# Minibinder variants against Actinomycetes glutathione S-transferase

Target, glutathione S-transferase from Actinomycetes: MHLCTTEEWDEALAAGERRPPSLSEAGFVHLSAPGQVHLPANRLYAGRCDMLLLWCDPDALGAEILWEPGVPGDPEAMRFPHLYGPLPAAAVTEVTSYAPGDDGRFPPIAQSST

Starting minibinder: RNYSDDEIERVLEENVEKVSKYMIELFREFRETGKAEPYMARRIKSIMKNRFPESIFKEFERRSERRGGDNVAGLFDVVVEILLELQ

Computed backbone of the complex, before any changes:
């Protein structure tokens, strides 16, 4: 899945794809599995109430997805899916709101499919 | 290797707007650790693909293949070579 704001999603729909700053700067788009998405959400988007979870079909993403260490300084054992290309809007299968809980923290997401 | 570590870092720094600050940080990490991690090659290639015209990226790709494809030191040499030609 991919984190973005409602405004960023509106822009991606209009353009047909999302090109986050990380693609230009570091060469890849940040993705997360459901059980790890709260980590980047709390680190990067603390206090935001306008966030979306973009659920993606991996077969529709069109570029390589590699599980790699996150940012420099993260534990080496923790790996995140990195998309080495833009995120096509058509690869998004579901959009859900994602907001901090009562404690001001983004909660972990349970895997919704069994 | 065609260029010293000091030359590579200097050329990257002089061209930060073309390659990004992240490219410079990636070279510094490679220089400091002495380890060629697989993600380094991937990110160098992807930065070149996403920041340069397709013709320049294709030339980068062609030259990199002659130097082993995924050889991190060779990839930085090709980046520097291209940056110097663009000046």
């Amino acid at each position: 899945m991919h984190l973005c704001t409602t405004e960023e999603w509106d822009e991606a729909l209009a353009a047909g794809e999302r090109r986050p700053p990380s693609l230009s700067e570091a060469g890849f788009v940040h993705l997360s599995a459901p059980g790890q998405v709260h980590l980047p959400a709390n680190r990067l988007y603390a206090g935001r109430c306008d966030m979306l979870l973009l659920w993606c079909d991996p077969d529709a993403l069109g570029a390589e997805i590699l599980w790699e260490p996150g940012v420099p300084g993260d534990p080496e054992a923790m790996r995140f899916p990195h998309l080495y290309g833009p995120l096509p809007a058509a690869a998004v299968t579901e959009v859900t709101s994602y907001a901090p809980g009562d404690d001001g923290r983004f909660p972990p997401i349970a895997q919704s499919s069994t | 290797r065609n260029y010293s570590d000091d030359e590579i870092e200097r050329v990257l720094e002089e061209n930060v707007e073309k390659v990004s600050k992240y490219m410079i940080e990636l070279f510094r990490e490679f220089r400091e650790t002495g380890k060629a991690e697989p993600y380094m090659a991937r990110r160098i290639k992807s930065i070149m693909k996403n920041r340069f015209p397709e013709s320049i990226f294709k030339e980068f790709e062609r030259r990199s293949e002659r130097r082993g494809g995924d050889n991190v030191a060779g990839l930085f040499d090709v980046v520097v070579e291209i940056l110097l030609e663009l000046q």

All structures and outcomes here are computed predictions, not experimental measurements.

## p.Arg42Tyr + p.Ile47Tyr

Does a binder carrying p.Arg42Tyr + p.Ile47Tyr gain or lose affinity for the target?

Result: Predicted affinity falls far below that of the starting design, which remains the current lead. In binder helix 3, Arg42 forms a salt bridge with target Glu68 and lies against target Leu66 and Tyr84, while Ile47 touches target Ala26. The mutant cannot be placed reliably. Lost charge or added bulk could be responsible, but the two changes are not separated.

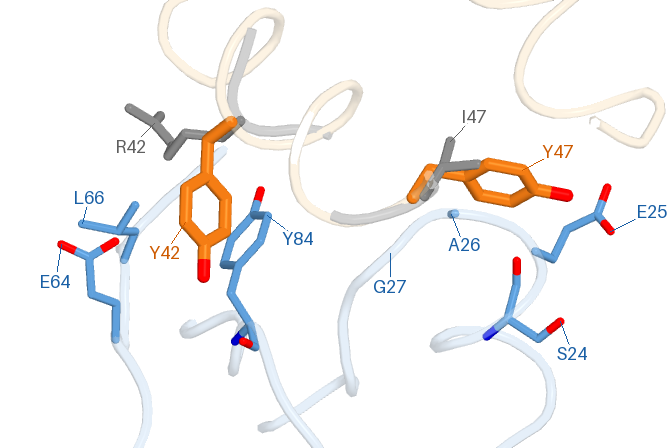
The p.Arg42Tyr + p.Ile47Tyr mutant laid onto the earlier pose, with old side chains gray, new ones orange, and target Ser24, Glu25, Ala26, Leu66 and Tyr84 blue. Here and below, any dashes link polar atoms that lie close in one sampled model; the description keeps to bonds found in a majority of the models.

## p.Ser20His

Can p.Ser20His be made without sacrificing binding?

Result: No, predicted binding drops sharply. Ser20, in a binder loop, rests against target Glu25 and hydrogen-bonds to its backbone. With histidine, no dependable bound arrangement emerges. The ring probably cannot reproduce the close approach of a small hydroxyl group.

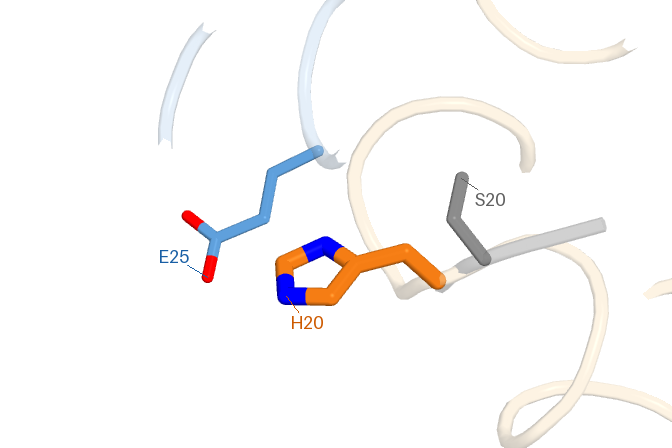
Binder p.Ser20His beside target Glu25.

## p.Arg43Lys

Does p.Arg43Lys improve the fit to the target?

Result: No, modelled binding is far worse. Arg43, in binder helix 3, lies against target Phe28 and Tyr84, forms a salt bridge with Glu68 and hydrogen-bonds to Tyr84. Lysine keeps the charge, yet the mutant's placement is uncertain. This suggests that charge alone is insufficient, and that the shape and reach of the hydrogen-bonding group matter.

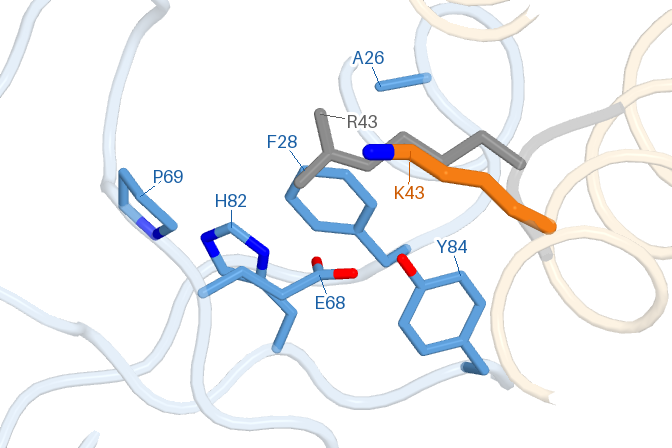
Binder p.Arg43Lys among target Phe28, Glu68, His82 and Tyr84.

## p.Ser46Asp

Does p.Ser46Asp help or hurt binding?

Result: It hurts predicted binding severely. Ser46, in binder helix 3, sits against target Gly27 and hydrogen-bonds to its backbone. The mutant has no trustworthy docked position. Aspartate is larger, negatively charged and normally unable to donate a hydrogen bond, any of which may suit this stretch of backbone poorly.

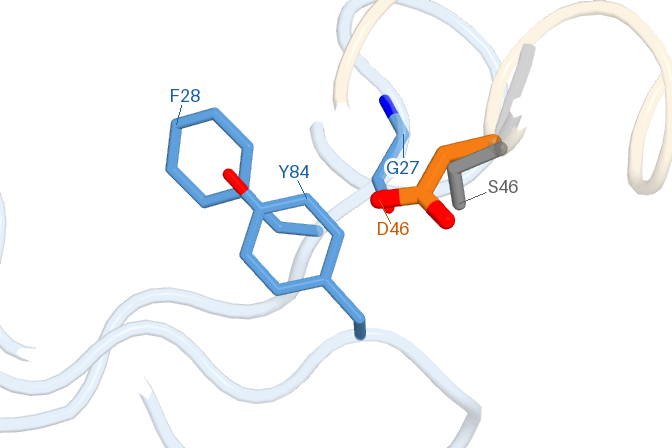
Binder p.Ser46Asp laid onto the earlier pose, near target Gly27, Phe28 and Tyr84.

## p.Glu29Val

Does p.Glu29Val hurt binding?

Result: No, it improves predicted binding, and this mutant becomes the current lead. Position 29 lies in binder helix 2, where neither glutamate nor valine keeps a lasting contact with the target. The contacts therefore do not explain the gain.

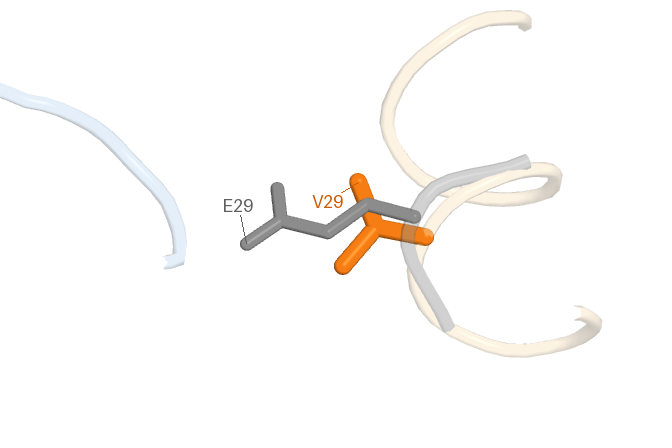
Binder p.Glu29Val, with no target residue near enough to draw.

## p.Arg51Lys

Is the p.Arg51Lys mutant expected to keep, gain or lose binding?

Result: It is expected to lose some binding relative to the current lead. Arg51, in binder helix 3, touches target Ser24 and hydrogen-bonds to its backbone. Lysine still touches that serine but gives up the bond, perhaps because it is shorter and lacks arginine's broad guanidinium group.

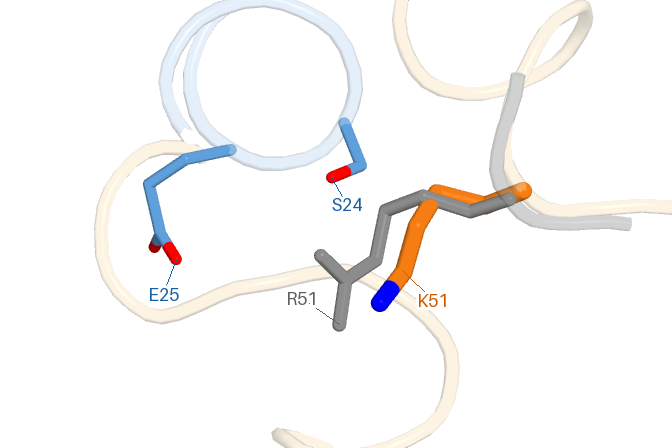
Binder p.Arg51Lys next to target Ser24 and Glu25.

## p.Ser20Asn

Does the p.Ser20Asn mutant gain or lose affinity?

Result: It loses a great deal of predicted affinity. The binder's loop serine hydrogen-bonds to the backbone of target Glu25, whereas the mutant yields no convincing complex. Asparagine, like histidine, can form hydrogen bonds, so the site seems to need serine's size or geometry as well as polarity.

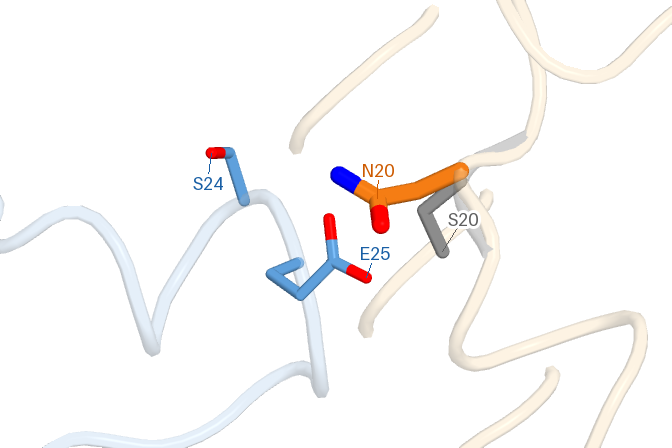
Binder p.Ser20Asn laid onto the earlier pose, by target Ser24 and Glu25.

## p.Arg43Met

Is p.Arg43Met a safe change for binding?

Result: No, computed binding falls steeply. In the current lead, binder Arg43 pairs with target Glu68, hydrogen-bonds to His82 and Tyr84, and leans on Phe28 and Tyr84. The mutant cannot be docked with confidence. Methionine offers a long, flexible chain for the aromatic rings, but presumably cannot replace the polar links.

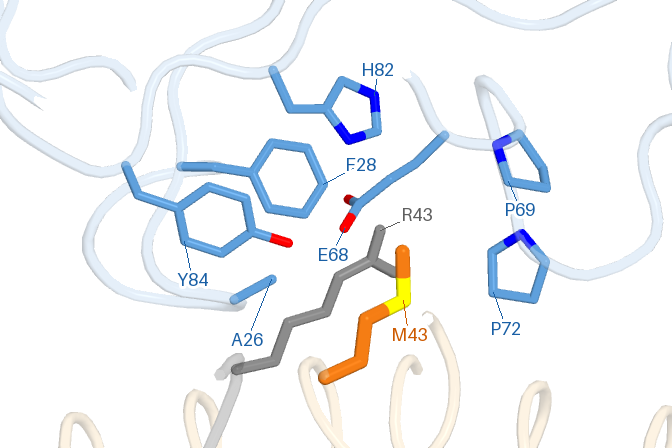
Binder p.Arg43Met with target Phe28, Glu68, His82 and Tyr84.

## p.Arg42Ser

Does p.Arg42Ser make the interface more complementary?

Result: No, predicted binding is much weaker, and the binding mode is unresolved. Serine is probably too short to cover target Leu66 and Tyr84 as binder Arg42 does, and it has no charge to pair with target Glu68. Made alone, this change points to a substantial role for the arginine.

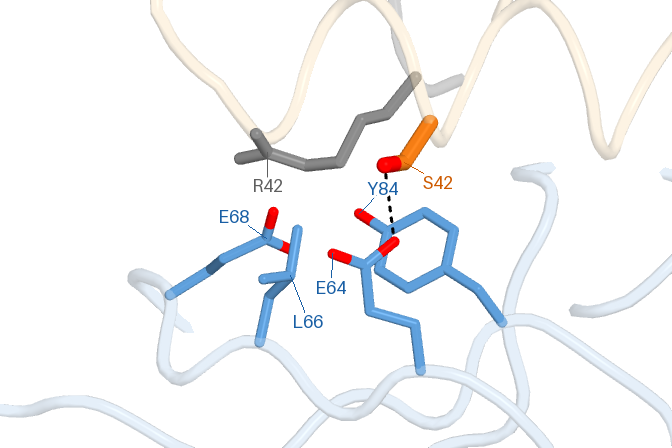
Binder p.Arg42Ser facing target Glu64, Leu66, Glu68 and Tyr84.

## p.Asn50Tyr

Is p.Asn50Tyr a help or a hindrance to binding?

Result: It helps predicted binding, and Tyr50 joins Val29 in the current lead. Asn50, in binder helix 3, hydrogen-bonds to target Arg19 and touches Leu23. Tyrosine gives up that bond, stays against target Leu23 and reaches the target loop at Gly85 and Pro86. The ring's broader packing plausibly outweighs the lost polar contact.

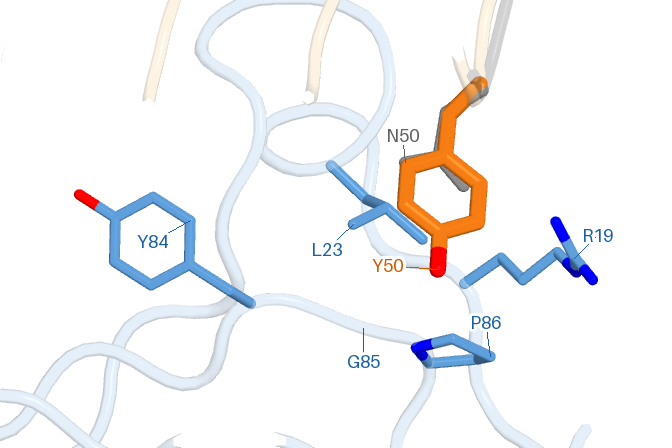
Binder p.Asn50Tyr among target Arg19, Leu23, Gly85 and Pro86.

## p.Tyr22Phe + p.Tyr39Ser

Does p.Tyr22Phe + p.Tyr39Ser weaken binding?

Result: Yes, modelled binding suffers greatly. Tyr22, in binder helix 2, lies against target Glu25 and Ala26, and its backbone hydrogen-bonds to Glu25. Phenylalanine keeps the packing and adds target Pro72, but the bond disappears. In binder helix 3, Tyr39 touches target Pro72 and bonds to the backbone of Gly73; serine instead touches and bonds to target Glu68.

The effects spread. Binder Arg42 switches its salt bridge from target Glu68 to Glu64, and binder Glu37 approaches the like-charged target Glu76. Hydrogen bonds from the backbone of binder Lys21 to target Glu25, and from binder Arg43 to target His82, are lost. The interface appears to shift, and neither change can be blamed alone.

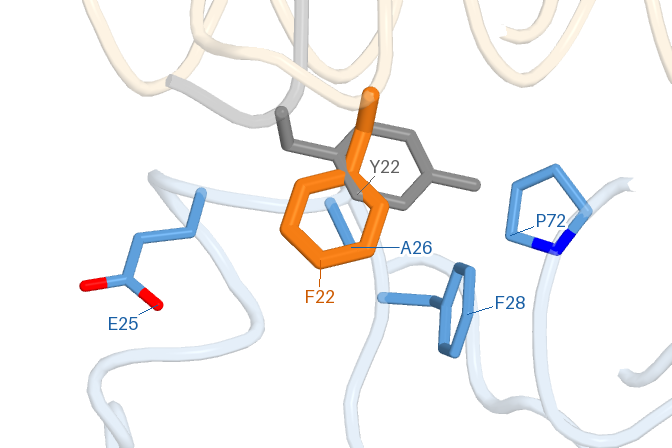
Binder p.Tyr22Phe with target Glu25, Ala26, Phe28 and Pro72.

## p.Ile47Leu

Should the p.Ile47Leu mutant keep, gain or lose binding?

Result: It is predicted to lose binding by a wide margin. In the current lead, binder Ile47 nestles against Glu25 and Ala26 of a target helix; with leucine, no reliable placement is found. The two side chains are alike in size and hydrophobicity, so the position of the branch probably matters.

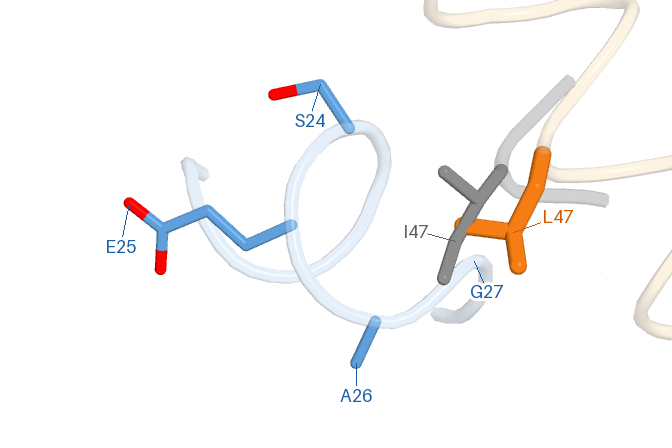
Binder p.Ile47Leu beside target Ser24, Glu25, Ala26 and Gly27.

## p.Lys21Pro

Does affinity rise or fall with p.Lys21Pro?

Result: Computed affinity falls a long way, and the bound arrangement is uncertain. Lys21, in binder helix 2, hydrogen-bonds to target Glu25 through its backbone. Proline has no backbone amide hydrogen and restricts the chain's shape, so it may remove that bond or disturb neighbouring binder residues.

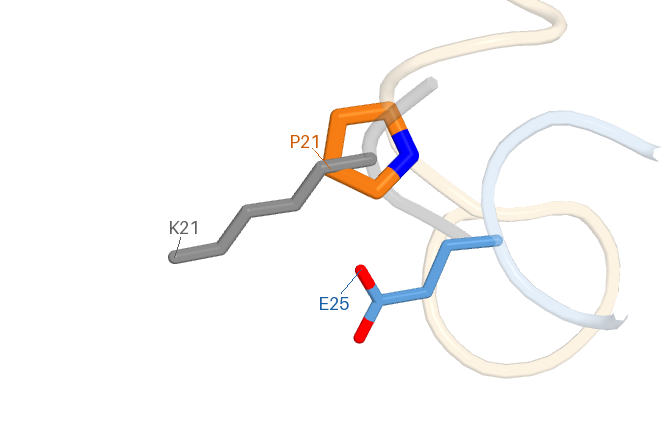
Binder p.Lys21Pro next to target Glu25.

## p.Arg51Lys in the Tyr50 background

With Tyr50 now in the binder, can p.Arg51Lys be made without losing binding?

Result: Yes, predicted binding holds about steady, though the current lead keeps Arg51. As before, lysine touches target Ser24 but lacks arginine's hydrogen bond to its backbone. The same lost contact now costs little, possibly because binder Tyr50 supports this end of helix 3.

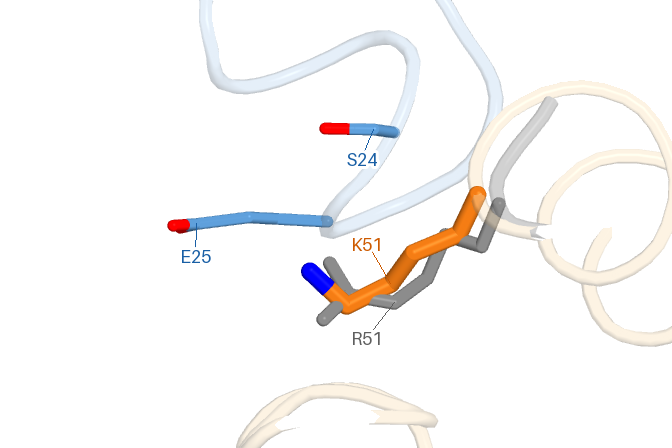
Binder p.Arg51Lys near target Ser24 and Glu25.

## p.Val29Ala + p.Arg43Gln

Does p.Val29Ala + p.Arg43Gln improve complementarity with the target?

Result: Yes, predicted binding improves, and both changes enter the current lead. Binder Ala29 touches target Pro72, where valine has no steady contact. Binder Gln43 keeps arginine's packing against target Phe28 and Tyr84 and its hydrogen bond to Tyr84. It replaces the salt bridge to target Glu68 with a hydrogen bond and loses the bond to His82.

Along binder helix 2, Tyr22, Leu26 and Thr33 now meet target Phe28, Pro72 and Gly73, respectively, while binder Tyr50 leaves target Gly85. The smaller side chains may let helix 2 settle closer, but the gain cannot be assigned to either change alone.

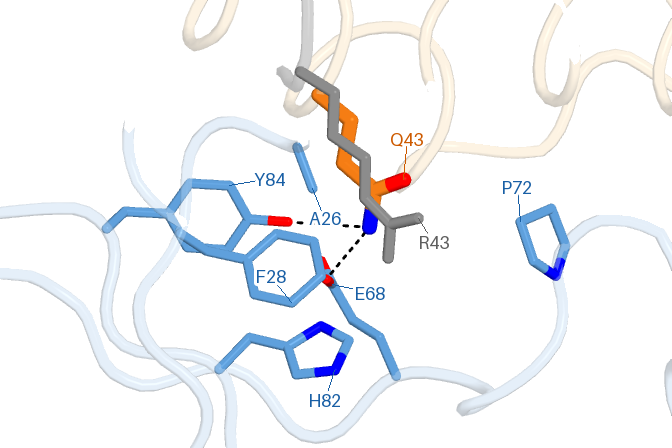
Binder p.Arg43Gln among target Phe28, Glu68, Pro72, His82 and Tyr84.

## p.Arg42Lys + p.Tyr50Ile

Does p.Arg42Lys + p.Tyr50Ile hurt or help binding?

Result: It hurts modelled binding. Binder Lys42 still lies against target Leu66 and Tyr84, but pairs with Glu64 in place of Glu68. Binder Ile50 touches target Gly27 rather than Leu23. Binder Ser46 gains a hydrogen bond to the backbone of target Ala26, while binder Lys21 and Tyr22 lose their backbone bonds to target Glu25, and Tyr22 no longer rests against it. That loosened hold may explain the decline, whichever change causes it.

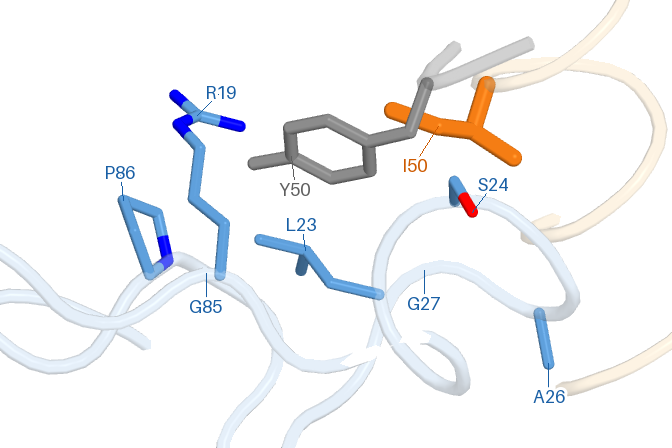
Binder p.Tyr50Ile with target Arg19, Leu23, Gly27, Gly85 and Pro86.

## p.Glu59Lys

Is p.Glu59Lys harmful to binding?

Result: No, predicted binding is essentially unchanged, and the current lead keeps Glu59. Neither side chain at this site in binder helix 4 makes a persistent target contact, which is probably why reversing the charge is tolerated.

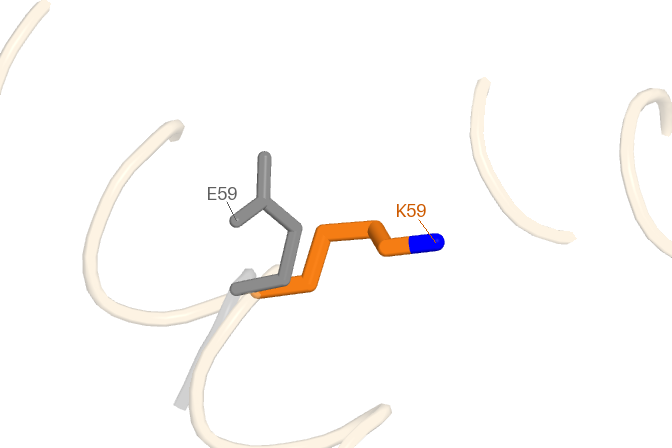
Binder p.Glu59Lys, with no target residue close enough to show.

## p.Tyr22Ile + p.Tyr50Gln

Is p.Tyr22Ile + p.Tyr50Gln expected to preserve, strengthen or weaken binding?

Result: It is expected to weaken binding greatly. Binder Tyr22 now spans target Glu25, Ala26, Phe28 and Pro72; isoleucine reaches only Glu25 and Ala26 and loses the backbone hydrogen bond to Glu25. Binder Gln50 stays against target Leu23 and adds a bond to Arg19. Binder Lys21 also loses its backbone bond to target Glu25, and binder Leu26 parts from target Pro72. Reduced aromatic packing is a plausible cause, though the share of each change is unknown.

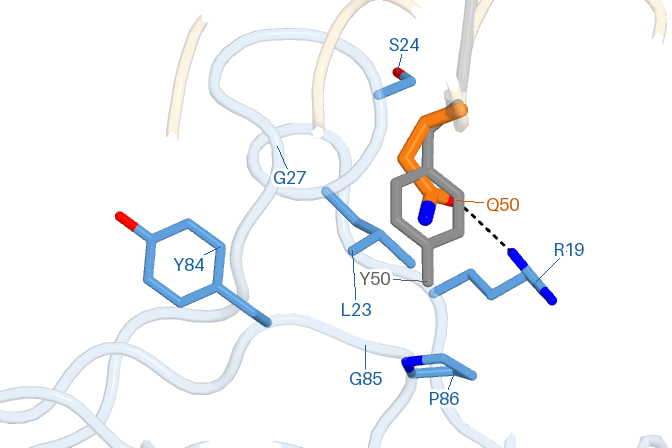
Binder p.Tyr50Gln near target Arg19, Leu23, Gly85 and Pro86.

## p.Gln43Ile

Does the p.Gln43Ile mutant gain or lose affinity for the target?

Result: It loses predicted affinity heavily. Isoleucine touches target Phe28 and Tyr84 as binder Gln43 does, but cannot make the hydrogen bonds to target Glu68 and Tyr84. Binder Leu26 and Thr33 also lose contact with target Pro72 and Gly73, respectively. As with methionine, hydrophobic contact alone seems insufficient here.

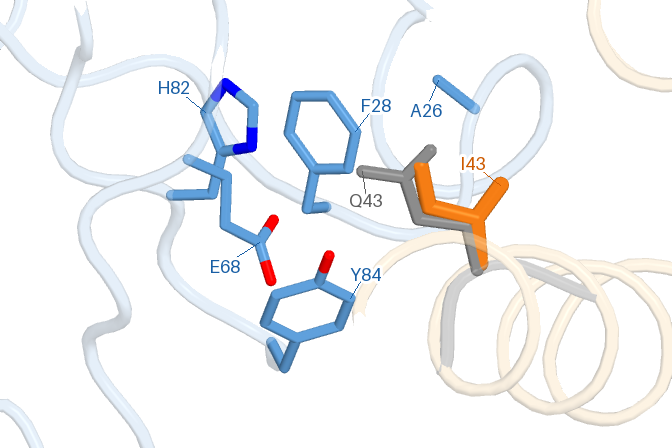
Binder p.Gln43Ile among target Phe28, Glu68, His82 and Tyr84.

## What this target wants from a binder

The best design overall carries p.Glu29Ala + p.Arg43Gln + p.Asn50Tyr relative to the start, and its predicted binding is far better, with a confidently modelled interface.

Final sequence: RNYSDDEIERVLEENVEKVSKYMIELFRAFRETGKAEPYMARQIKSIMKYRFPESIFKEFERRSERRGGDNVAGLFDVVVEILLELQ

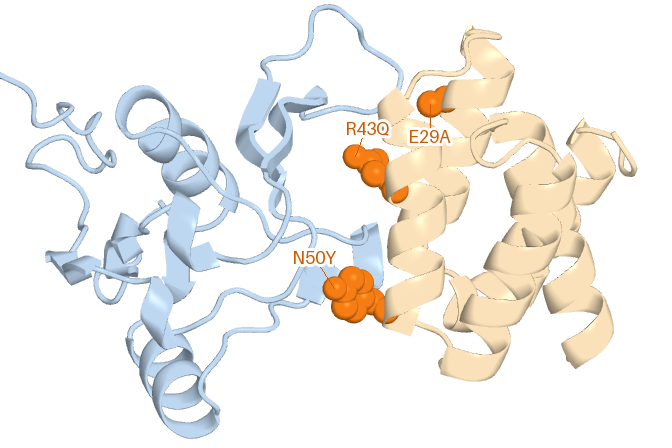
The whole final complex, with the target pale blue, the binder pale orange and side chains that differ from the start as orange spheres.

The predictions favor a close fit along the target from Leu23 to Gly27. On the binder, that means small hydroxyl side chains at Ser20 and Ser46 to bond to the target's backbone, backbone groups at 21 and 22 free to bond to target Glu25, and isoleucine at 47 against target Ala26. Tyrosine is preferred to asparagine at binder position 50, beside target Leu23. Binder Arg51 bonds to the backbone of target Ser24, though lysine does about as well once Tyr50 is present.

Around target Glu68 and Tyr84, the predictions favor side chains that both pack and make polar links: arginine at binder position 42, and at 43 a residue that bridges those target residues, best seen with glutamine accompanied by Ala29. The target loop at Pro72 and Gly73 is covered by binder Tyr22, Leu26, Ala29, Thr33 and Tyr39, although the evidence for keeping these tyrosines comes only from paired changes.

The predictions argue against larger side chains at binder position 20, proline at 21, serine at 42, lysine or purely hydrophobic residues at 43, aspartate at 46 and leucine at 47. At this interface, matching a residue's charge or size does not ensure that predicted binding survives.